Mutations in a 94-residue minibinder against a DUF6932 family protein

The target is a DUF6932 family protein from Geodermatophilaceae.

Target sequence: MVLDEPPRDVGEWQQAAAALREVVPVCAAWLGGSFLSETLEPNDIDCVWVVDEGLLNTARADPETRRYLSLFANGLIRQDDMRVDCSILPWRPRPGIEMEDARDQEYAMWRGYWDDFWQRVRNGPKGAPRTTADALPRRGYVEVVLDGFPE

Starting binder sequence: QRNYGYTPEEARALVRETYAFVQSQENPSPHQEYNAYGVLYDYGGYLPLEESKRIIRALAKKFQSDYTPFFLRFLLLHMPGKEGYEDLYRELVQ

The structures and outcomes described here are computed, with predicted interface scores standing in for affinities that nobody has measured.

The first round combined G5N, in a loop near the binder's N-terminus, with Q32M, on helix 2. The predicted effect was close to neutral, and the parent was kept. Residue 5 held the target's Arg66 through a backbone hydrogen bond, which Asn5 preserved while adding side-chain packing on the same arginine. Residue 32 sat at the edge, with Gln32 grazing the target's Asn74 and Met32 grazing Asp85. The small change in contacts fits the small change in prediction.

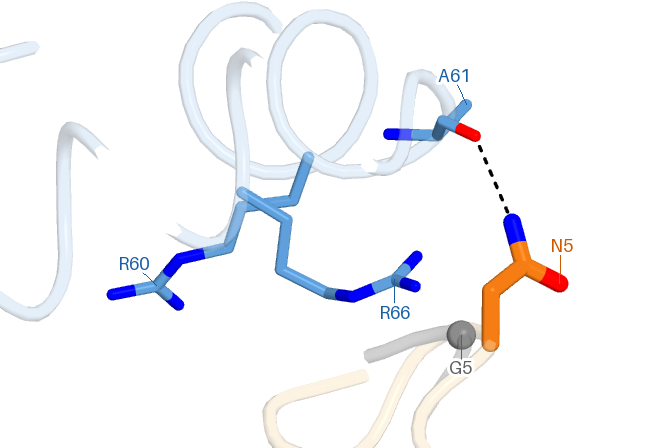
G5N, with the old side chain in gray, the new one in orange and the target's Arg60, Ala61 and Arg66 in blue. Each close-up shows one of several predicted models, with close polar atoms joined by dashes; the discussion ignores those that don't recur across predictions.

The next round paired E17W, on helix 1, with Y34Q, on helix 2. Predicted affinity decreased sharply, so the parent stayed. In the parent, Glu17 formed a salt bridge with the target's Arg67, and Tyr34 packed on Ser87, Trp110, Tyr113 and Trp114. The mutant's modelled placement was too uncertain to read new contacts from. Trp17 cannot supply the lost negative charge, and Gln34 has no aromatic ring to offer the target's aromatic residues; either loss, or both, may have contributed.

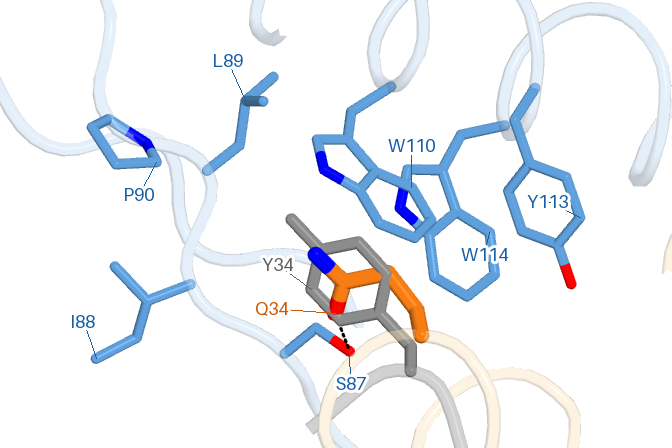
Y34Q, shown with the target's Ser87, Ile88, Leu89, Pro90, Trp110, Tyr113 and Trp114.

H31Y, on helix 2, was then tried with Y67K, on helix 4. This pair was expected to be a much weaker binder, and it was not carried forward. The parent's His31 hydrogen-bonded to the target's Asp46 and Ser87 and to the backbone of Asp85 and Ser87, while packing on several neighbors, including Trp114. Tyr67 packed on Tyr113, Phe117 and Arg120 and hydrogen-bonded to Asp116 and Arg120. Again the modelled interface was too uncertain to show what replaced these contacts, and the two mutations cannot be separated.

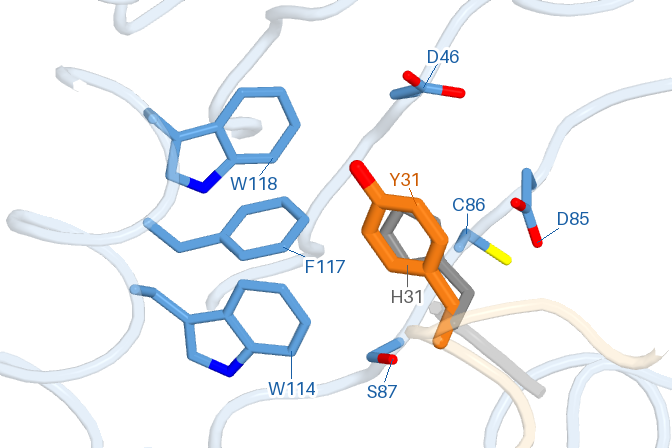
H31Y, shown with the target's Asp46, Asp85, Cys86, Ser87, Trp114, Phe117 and Trp118.

Y67K returned in the following round, this time with L14M on helix 1. The design came out behind in the prediction, leaving the parent in place. Met14 kept Leu14's packing on the target's Ser70 and added Arg67. Lys67 gained a salt bridge with Asp116 but kept packing only on Tyr113, and it brought a positive charge close to Arg120. That repulsion, along with the lost aromatic ring, may explain the drop, although contacts also disappeared at the binder's Glu10, Tyr34 and Tyr41.

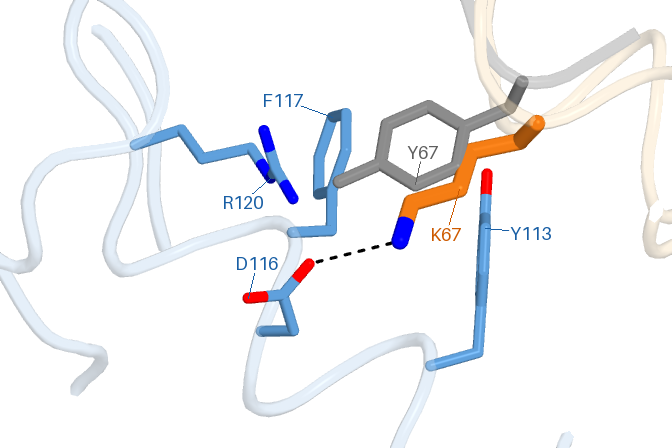
Y67K, shown with the target's Tyr113, Asp116, Phe117 and Arg120.

T18V, on helix 1, and V39A, on helix 2, were made together. The model rated the pair more likely to bind, and it became the parent. Thr18 had no steady target contact, whereas Val18 packed on the target's Asn74. Residue 39 had no steady contact before or after. The new packing by Val18 is a plausible source of the gain, but the contacts cannot rule out a contribution from V39A.

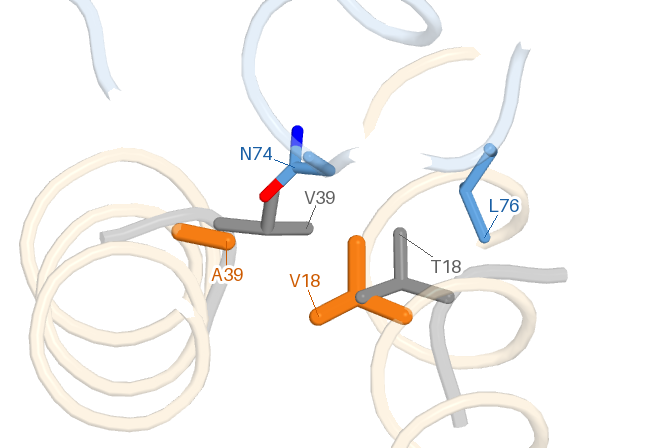
T18V and V39A, shown with the target's Asn74 and Leu76.

From this new parent, H31Y was combined with Y67H. Predicted affinity fell steeply, and the parent was retained. Tyr31 still packed on most of the same target residues and added Trp118, but its side chain lost the hydrogen bonds His31 had made to Ser87 and to the backbone of Asp85 and Ser87; only a bond from the binder's own backbone to Ser87 remained. His67 kept packing on Tyr113 but lost Phe117, Arg120 and all of Tyr67's hydrogen bonds. The loss of polar contacts at both positions probably mattered, in unknown proportions.

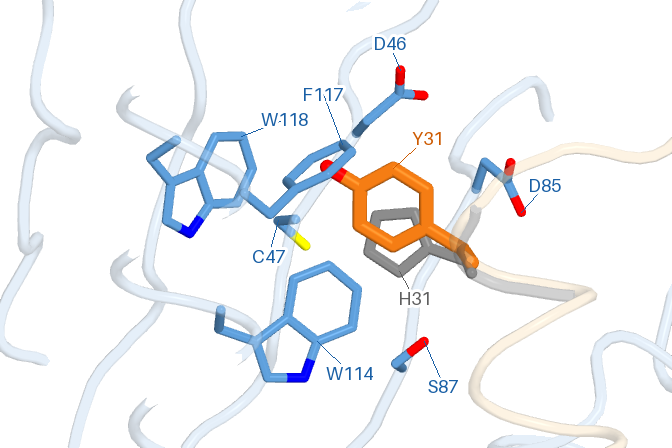
H31Y, shown with the target's Asp46, Cys47, Asp85, Ser87, Trp114, Phe117 and Trp118.

P30H and G38K, both on helix 2, made up the next round. The pair came out ahead in the prediction and was adopted as the parent. Pro30 had packed on the target's Phe117; His30 kept that contact, added Trp114 and hydrogen-bonded to Asp46. Gly38 had only grazed Trp110, while Lys38 packed on both Pro90 and Trp110. Larger side chains with more to offer the surface are a reasonable explanation, though the round does not show which one counted more.

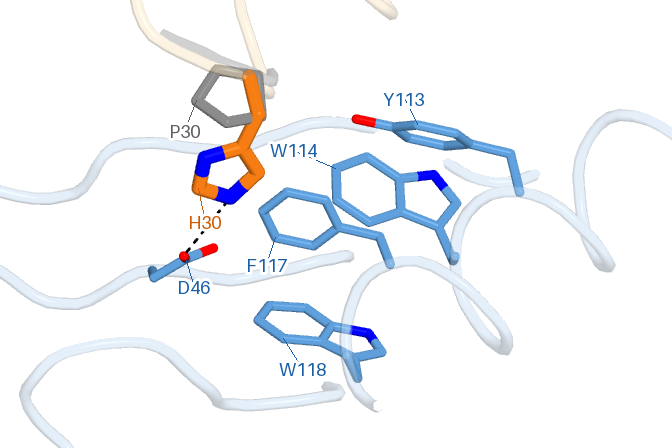
P30H, shown with the target's Asp46, Tyr113, Trp114, Phe117 and Trp118.

Four mutations followed at once: Y43L on helix 2, S52R on helix 3, L76F on helix 4 and M79F in the loop after it. The predicted effect was positive, and all four were carried forward. Tyr43 had grazed the target's Arg60, and Leu43 made no steady contact. The other three positions had none before or after. The one gain nearby was a hydrogen bond from the backbone of the binder's His30 to Tyr113. The contacts do not really explain this improvement.

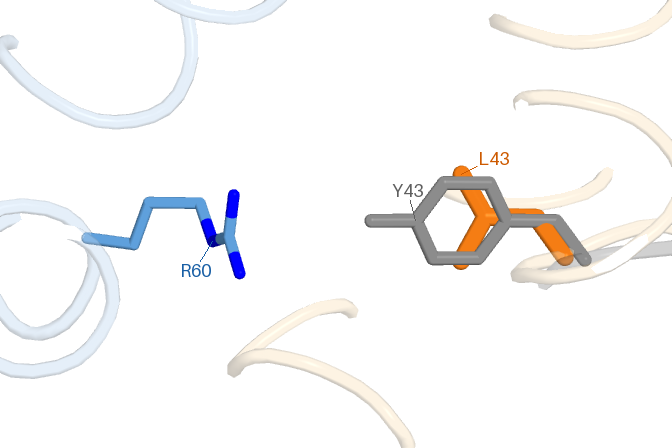
Y43L, shown with the target's Arg60.

L14Q and H31Q were tested together on the updated parent. The result was expected to be a weaker binder, so the parent did not change. Gln14 exchanged packing on the target's Ser70 for a hydrogen bond to it. Gln31 kept a hydrogen bond to Ser87 and bonded to the backbone of Cys47 and Asp85, but lost His31's hydrogen bond to Asp46 and its packing on Cys47 and Cys86. Gln can make hydrogen bonds but lacks the ring of His, which may be why it was a poor substitute at 31.

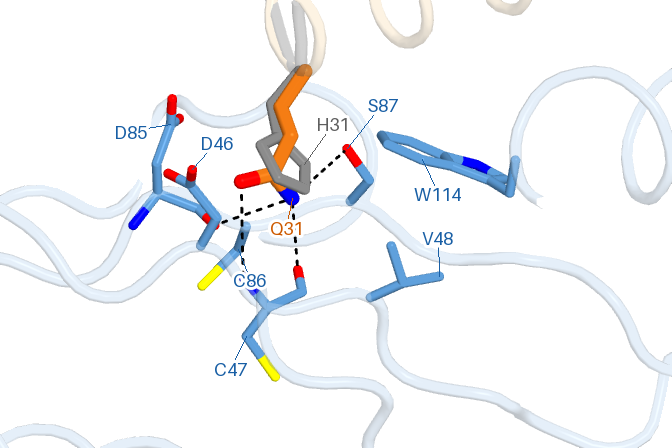
H31Q, shown with the target's Asp46, Cys47, Val48, Asp85, Cys86, Ser87 and Trp114.

Next came F21Y, on helix 1, and F70Y, on helix 4. Predicted affinity was essentially unchanged, and the parent was kept. Tyr21 packed on the target's Leu76 just as Phe21 had. Tyr70 kept the packing on Met109 and Tyr113 and added a hydrogen bond to the backbone of Met109. Both mutations preserved an aromatic ring, which fits the flat result; the extra hydrogen bond brought no visible benefit.

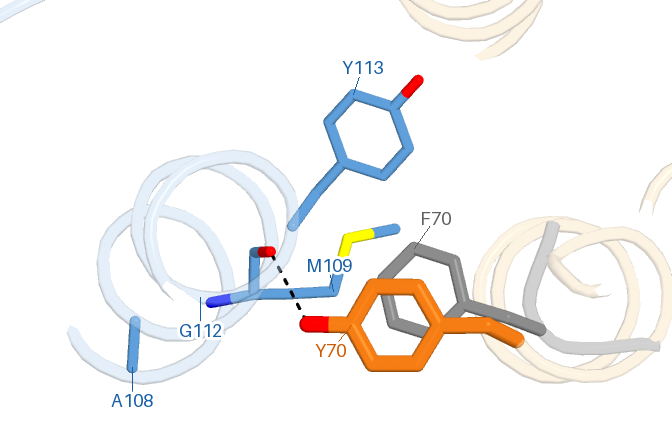
F70Y, shown with the target's Ala108, Met109, Gly112 and Tyr113.

S29M, in the loop before helix 2, was joined by F74L, on helix 4. By the model, this version was less likely to bind, and it was set aside. Ser29 had hydrogen-bonded to the target's Asp85, a contact that nonpolar Met29 could not replace. Leu74 still packed on Met109 and Trp110 but no longer on Glu106. The backbone hydrogen bond from His30 to Tyr113 also vanished. Any of these losses could have contributed.

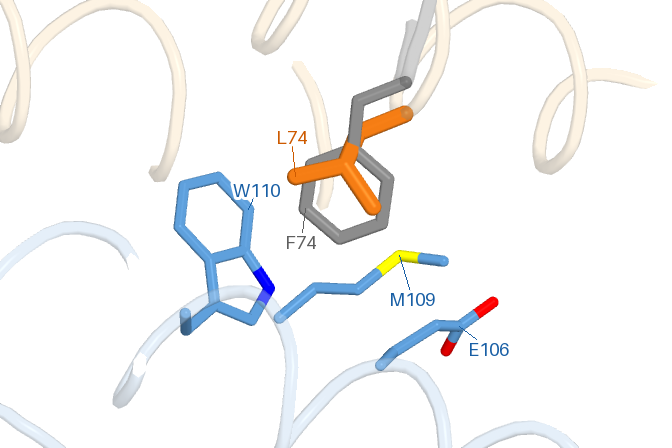
F74L, shown with the target's Glu106, Met109 and Trp110.

Y67F and F70I, both on helix 4, changed neighboring parts of the interface. The prediction barely moved, and the parent remained. Phe67 lost Tyr67's hydrogen bonds to the target's Asp116, Arg120 and the backbone of Phe117, yet still packed on Tyr113 and Phe117 and gained Met109. Ile70 kept Met109 and exchanged Tyr113 for Phe117. Retained nonpolar packing may have offset the missing hydrogen bonds, helped perhaps by new contacts from the binder's His30 and His31.

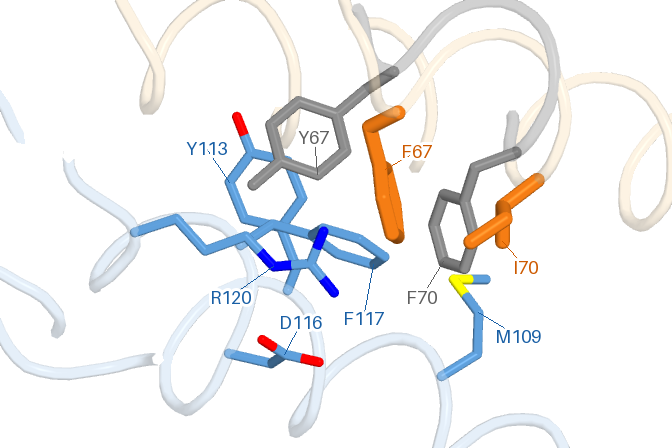
Y67F and F70I, shown with the target's Met109, Tyr113, Asp116, Phe117 and Arg120.

E17P and F21D altered two positions on helix 1. Predicted affinity decreased, and the parent was not replaced. Pro17 lost the salt bridge to the target's Arg67 and only brushed Leu76. Asp21 stayed packed on Leu76, but a charged side chain is a poor match for that nonpolar residue. Proline can also disturb a helix, so the blame cannot be assigned to one mutation.

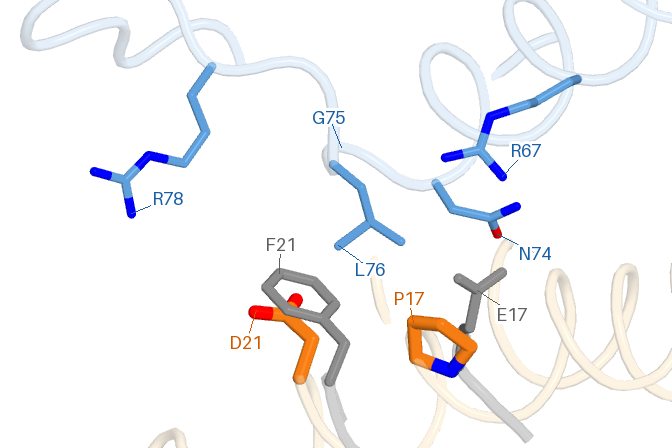
F21D and E17P, shown with the target's Arg67, Asn74, Gly75, Leu76 and Arg78.

H30M and N35F, both on helix 2, were paired in the next round. The predicted effect was strongly negative, and the parent stood. Met30 packed on more target residues than His30 had, namely Asp46, Trp114, Phe117 and Trp118, but the backbone hydrogen bond to Tyr113 was gone. Asn35 had hydrogen-bonded to Ser87 and to the backbone of Ala73 and Cys86; Phe35 made none of these bonds, packing instead on Ser70, Asn74 and Leu76. The loss of polar contacts at 35 is a likely contributor.

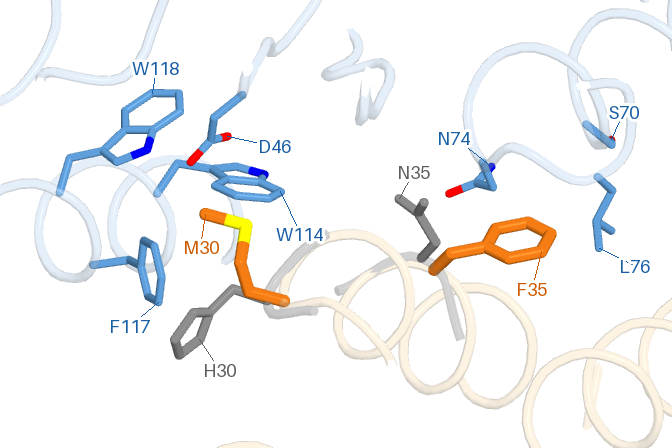
N35F and H30M, shown with the target's Asp46, Ser70, Asn74, Leu76, Trp114, Phe117 and Trp118.

L14F, on helix 1, was tried with H30F, on helix 2. The pair fell behind the parent in the prediction and was dropped. Phe14 packed on the target's Ser70 as Leu14 had. Phe30 moved its packing from Phe117 to Trp118 and lost the backbone hydrogen bond to Tyr113. Contacts also thinned at the binder's Tyr34, Lys38 and Tyr67, so the decline may reflect a broader shift rather than one side chain.

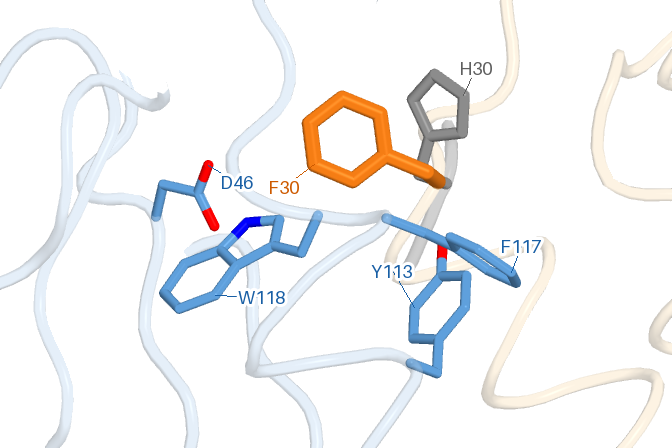
H30F, shown with the target's Asp46, Tyr113, Phe117 and Trp118.

N35Y and K38G, on helix 2, came next. The model expected a much weaker binder, and the parent was unchanged. Tyr35 kept packing on the target's Asn74 and hydrogen-bonded to the backbone of Ser70, but lost Asn35's bonds to Ser87 and to the backbone of Ala73 and Cys86. Gly38 gave up Lys38's packing on Pro90 and all but a trace of its contact with Trp110. Both changes removed contacts, and their shares cannot be told apart.

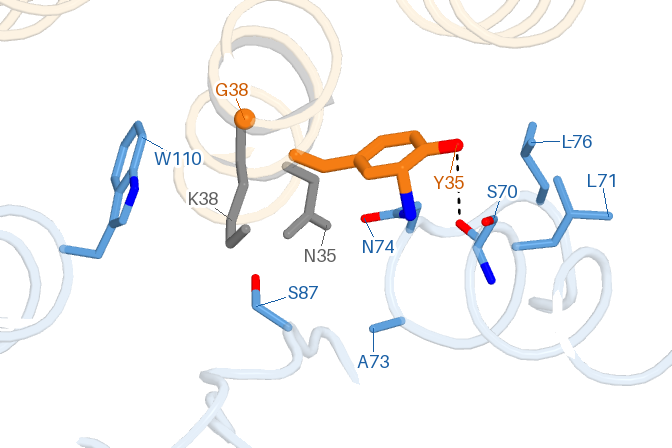
N35Y and K38G, shown with the target's Ser70, Leu71, Ala73, Asn74, Leu76, Ser87 and Trp110.

Another round joined L14Y, on helix 1, to N35A, on helix 2. It was predicted to bind less well, and the parent held its place. Tyr14 kept the packing on the target's Ser70 and added a hydrogen bond to Asn74. Ala35 packed on Asn74 but, having no polar group in its side chain, lost every hydrogen bond Asn35 had made. That loss probably outweighed the gain at 14.

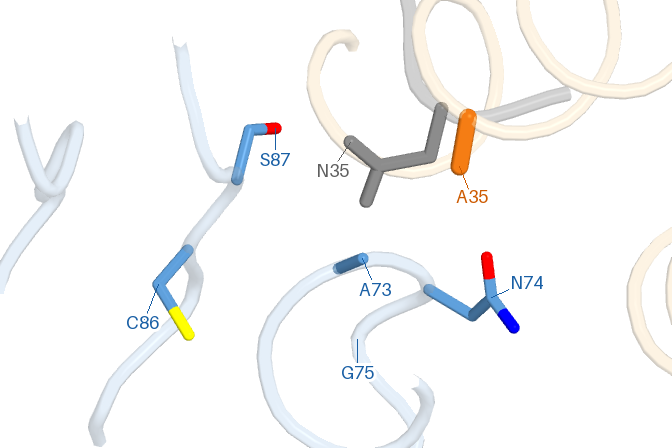
N35A, shown with the target's Ala73, Asn74, Gly75, Cys86 and Ser87.

Y37T, on helix 2, was combined with D66E, in the loop before helix 4. The outcome was a near tie in predicted affinity, and the parent was kept. Thr37 packed on the target's Trp110, which Tyr37 had only grazed. Glu66 packed on Arg120 and formed a salt bridge with it, where Asp66 had made only slight contact. Against these gains, the binder lost His30's backbone hydrogen bond to Tyr113 and Phe70's packing on Tyr113, which may be why the balance was even.

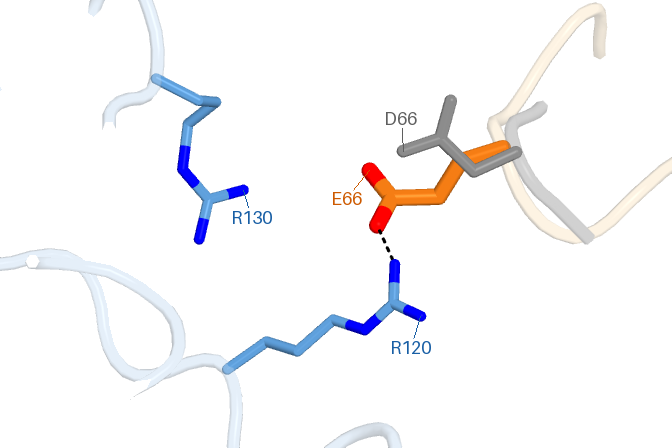
D66E, shown with the target's Arg120 and Arg130.

The best design overall was therefore the parent carrying T18V, V39A, P30H, G38K, Y43L, S52R, L76F and M79F. It was predicted to bind far more strongly than the starting design, with a confidently modelled interface.

Final binder sequence: QRNYGYTPEEARALVREVYAFVQSQENPSHHQEYNAYKALYDLGGYLPLEERKRIIRALAKKFQSDYTPFFLRFLFLHFPGKEGYEDLYRELVQ

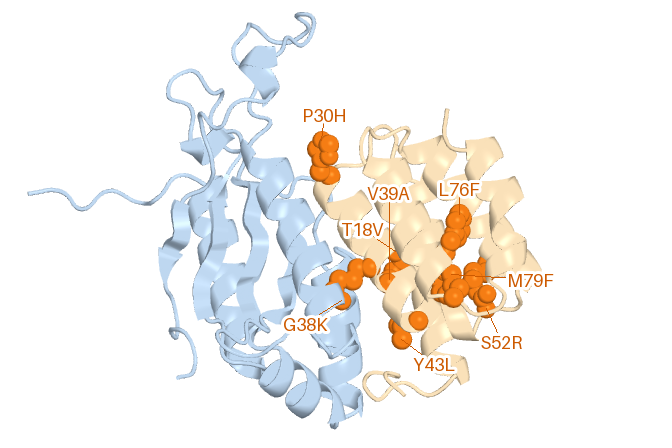
The whole final complex, with the target in pale blue, the binder in pale orange and the side chains that differ from the start as orange spheres.

Taken together, the predictions favor a binder whose helix 2 meets the target with specific polar side chains. His31 reaches Asp46, Asp85 and Ser87, and both Tyr and Gln there accompanied losses. Asn35 bonds to Ser87 and to the backbone of Ala73 and Cys86; Phe, Tyr and Ala all came with declines. Neither position was ever changed alone, so the case is consistent rather than proven. Beside them, His30 and Lys38 arrived together in an improved design, and replacing either, always with a partner, went badly.

The target's Met109, Tyr113 and Phe117 favor broad nonpolar or aromatic partners from helix 4. Position 67 tolerated Phe beside F70I, while Lys and His appeared only in weaker predictions. Position 70 accepted Tyr or Ile in the pairs tried. Phe74 is best kept, though its one replacement came with the loss of Ser29's bond to Asp85.

On helix 1, the predictions favor Glu17 facing the target's Arg67, Val18 against Asn74 and an aromatic residue at 21 against Leu76. Leu14 is a cautious choice, since all four replacements came with declines but always beside another mutation. Things to avoid are added positive charge near Arg120, the loss of polar groups at 31 and 35, and the assumption that one more contact means a better design: several rounds gained contacts without any predicted benefit.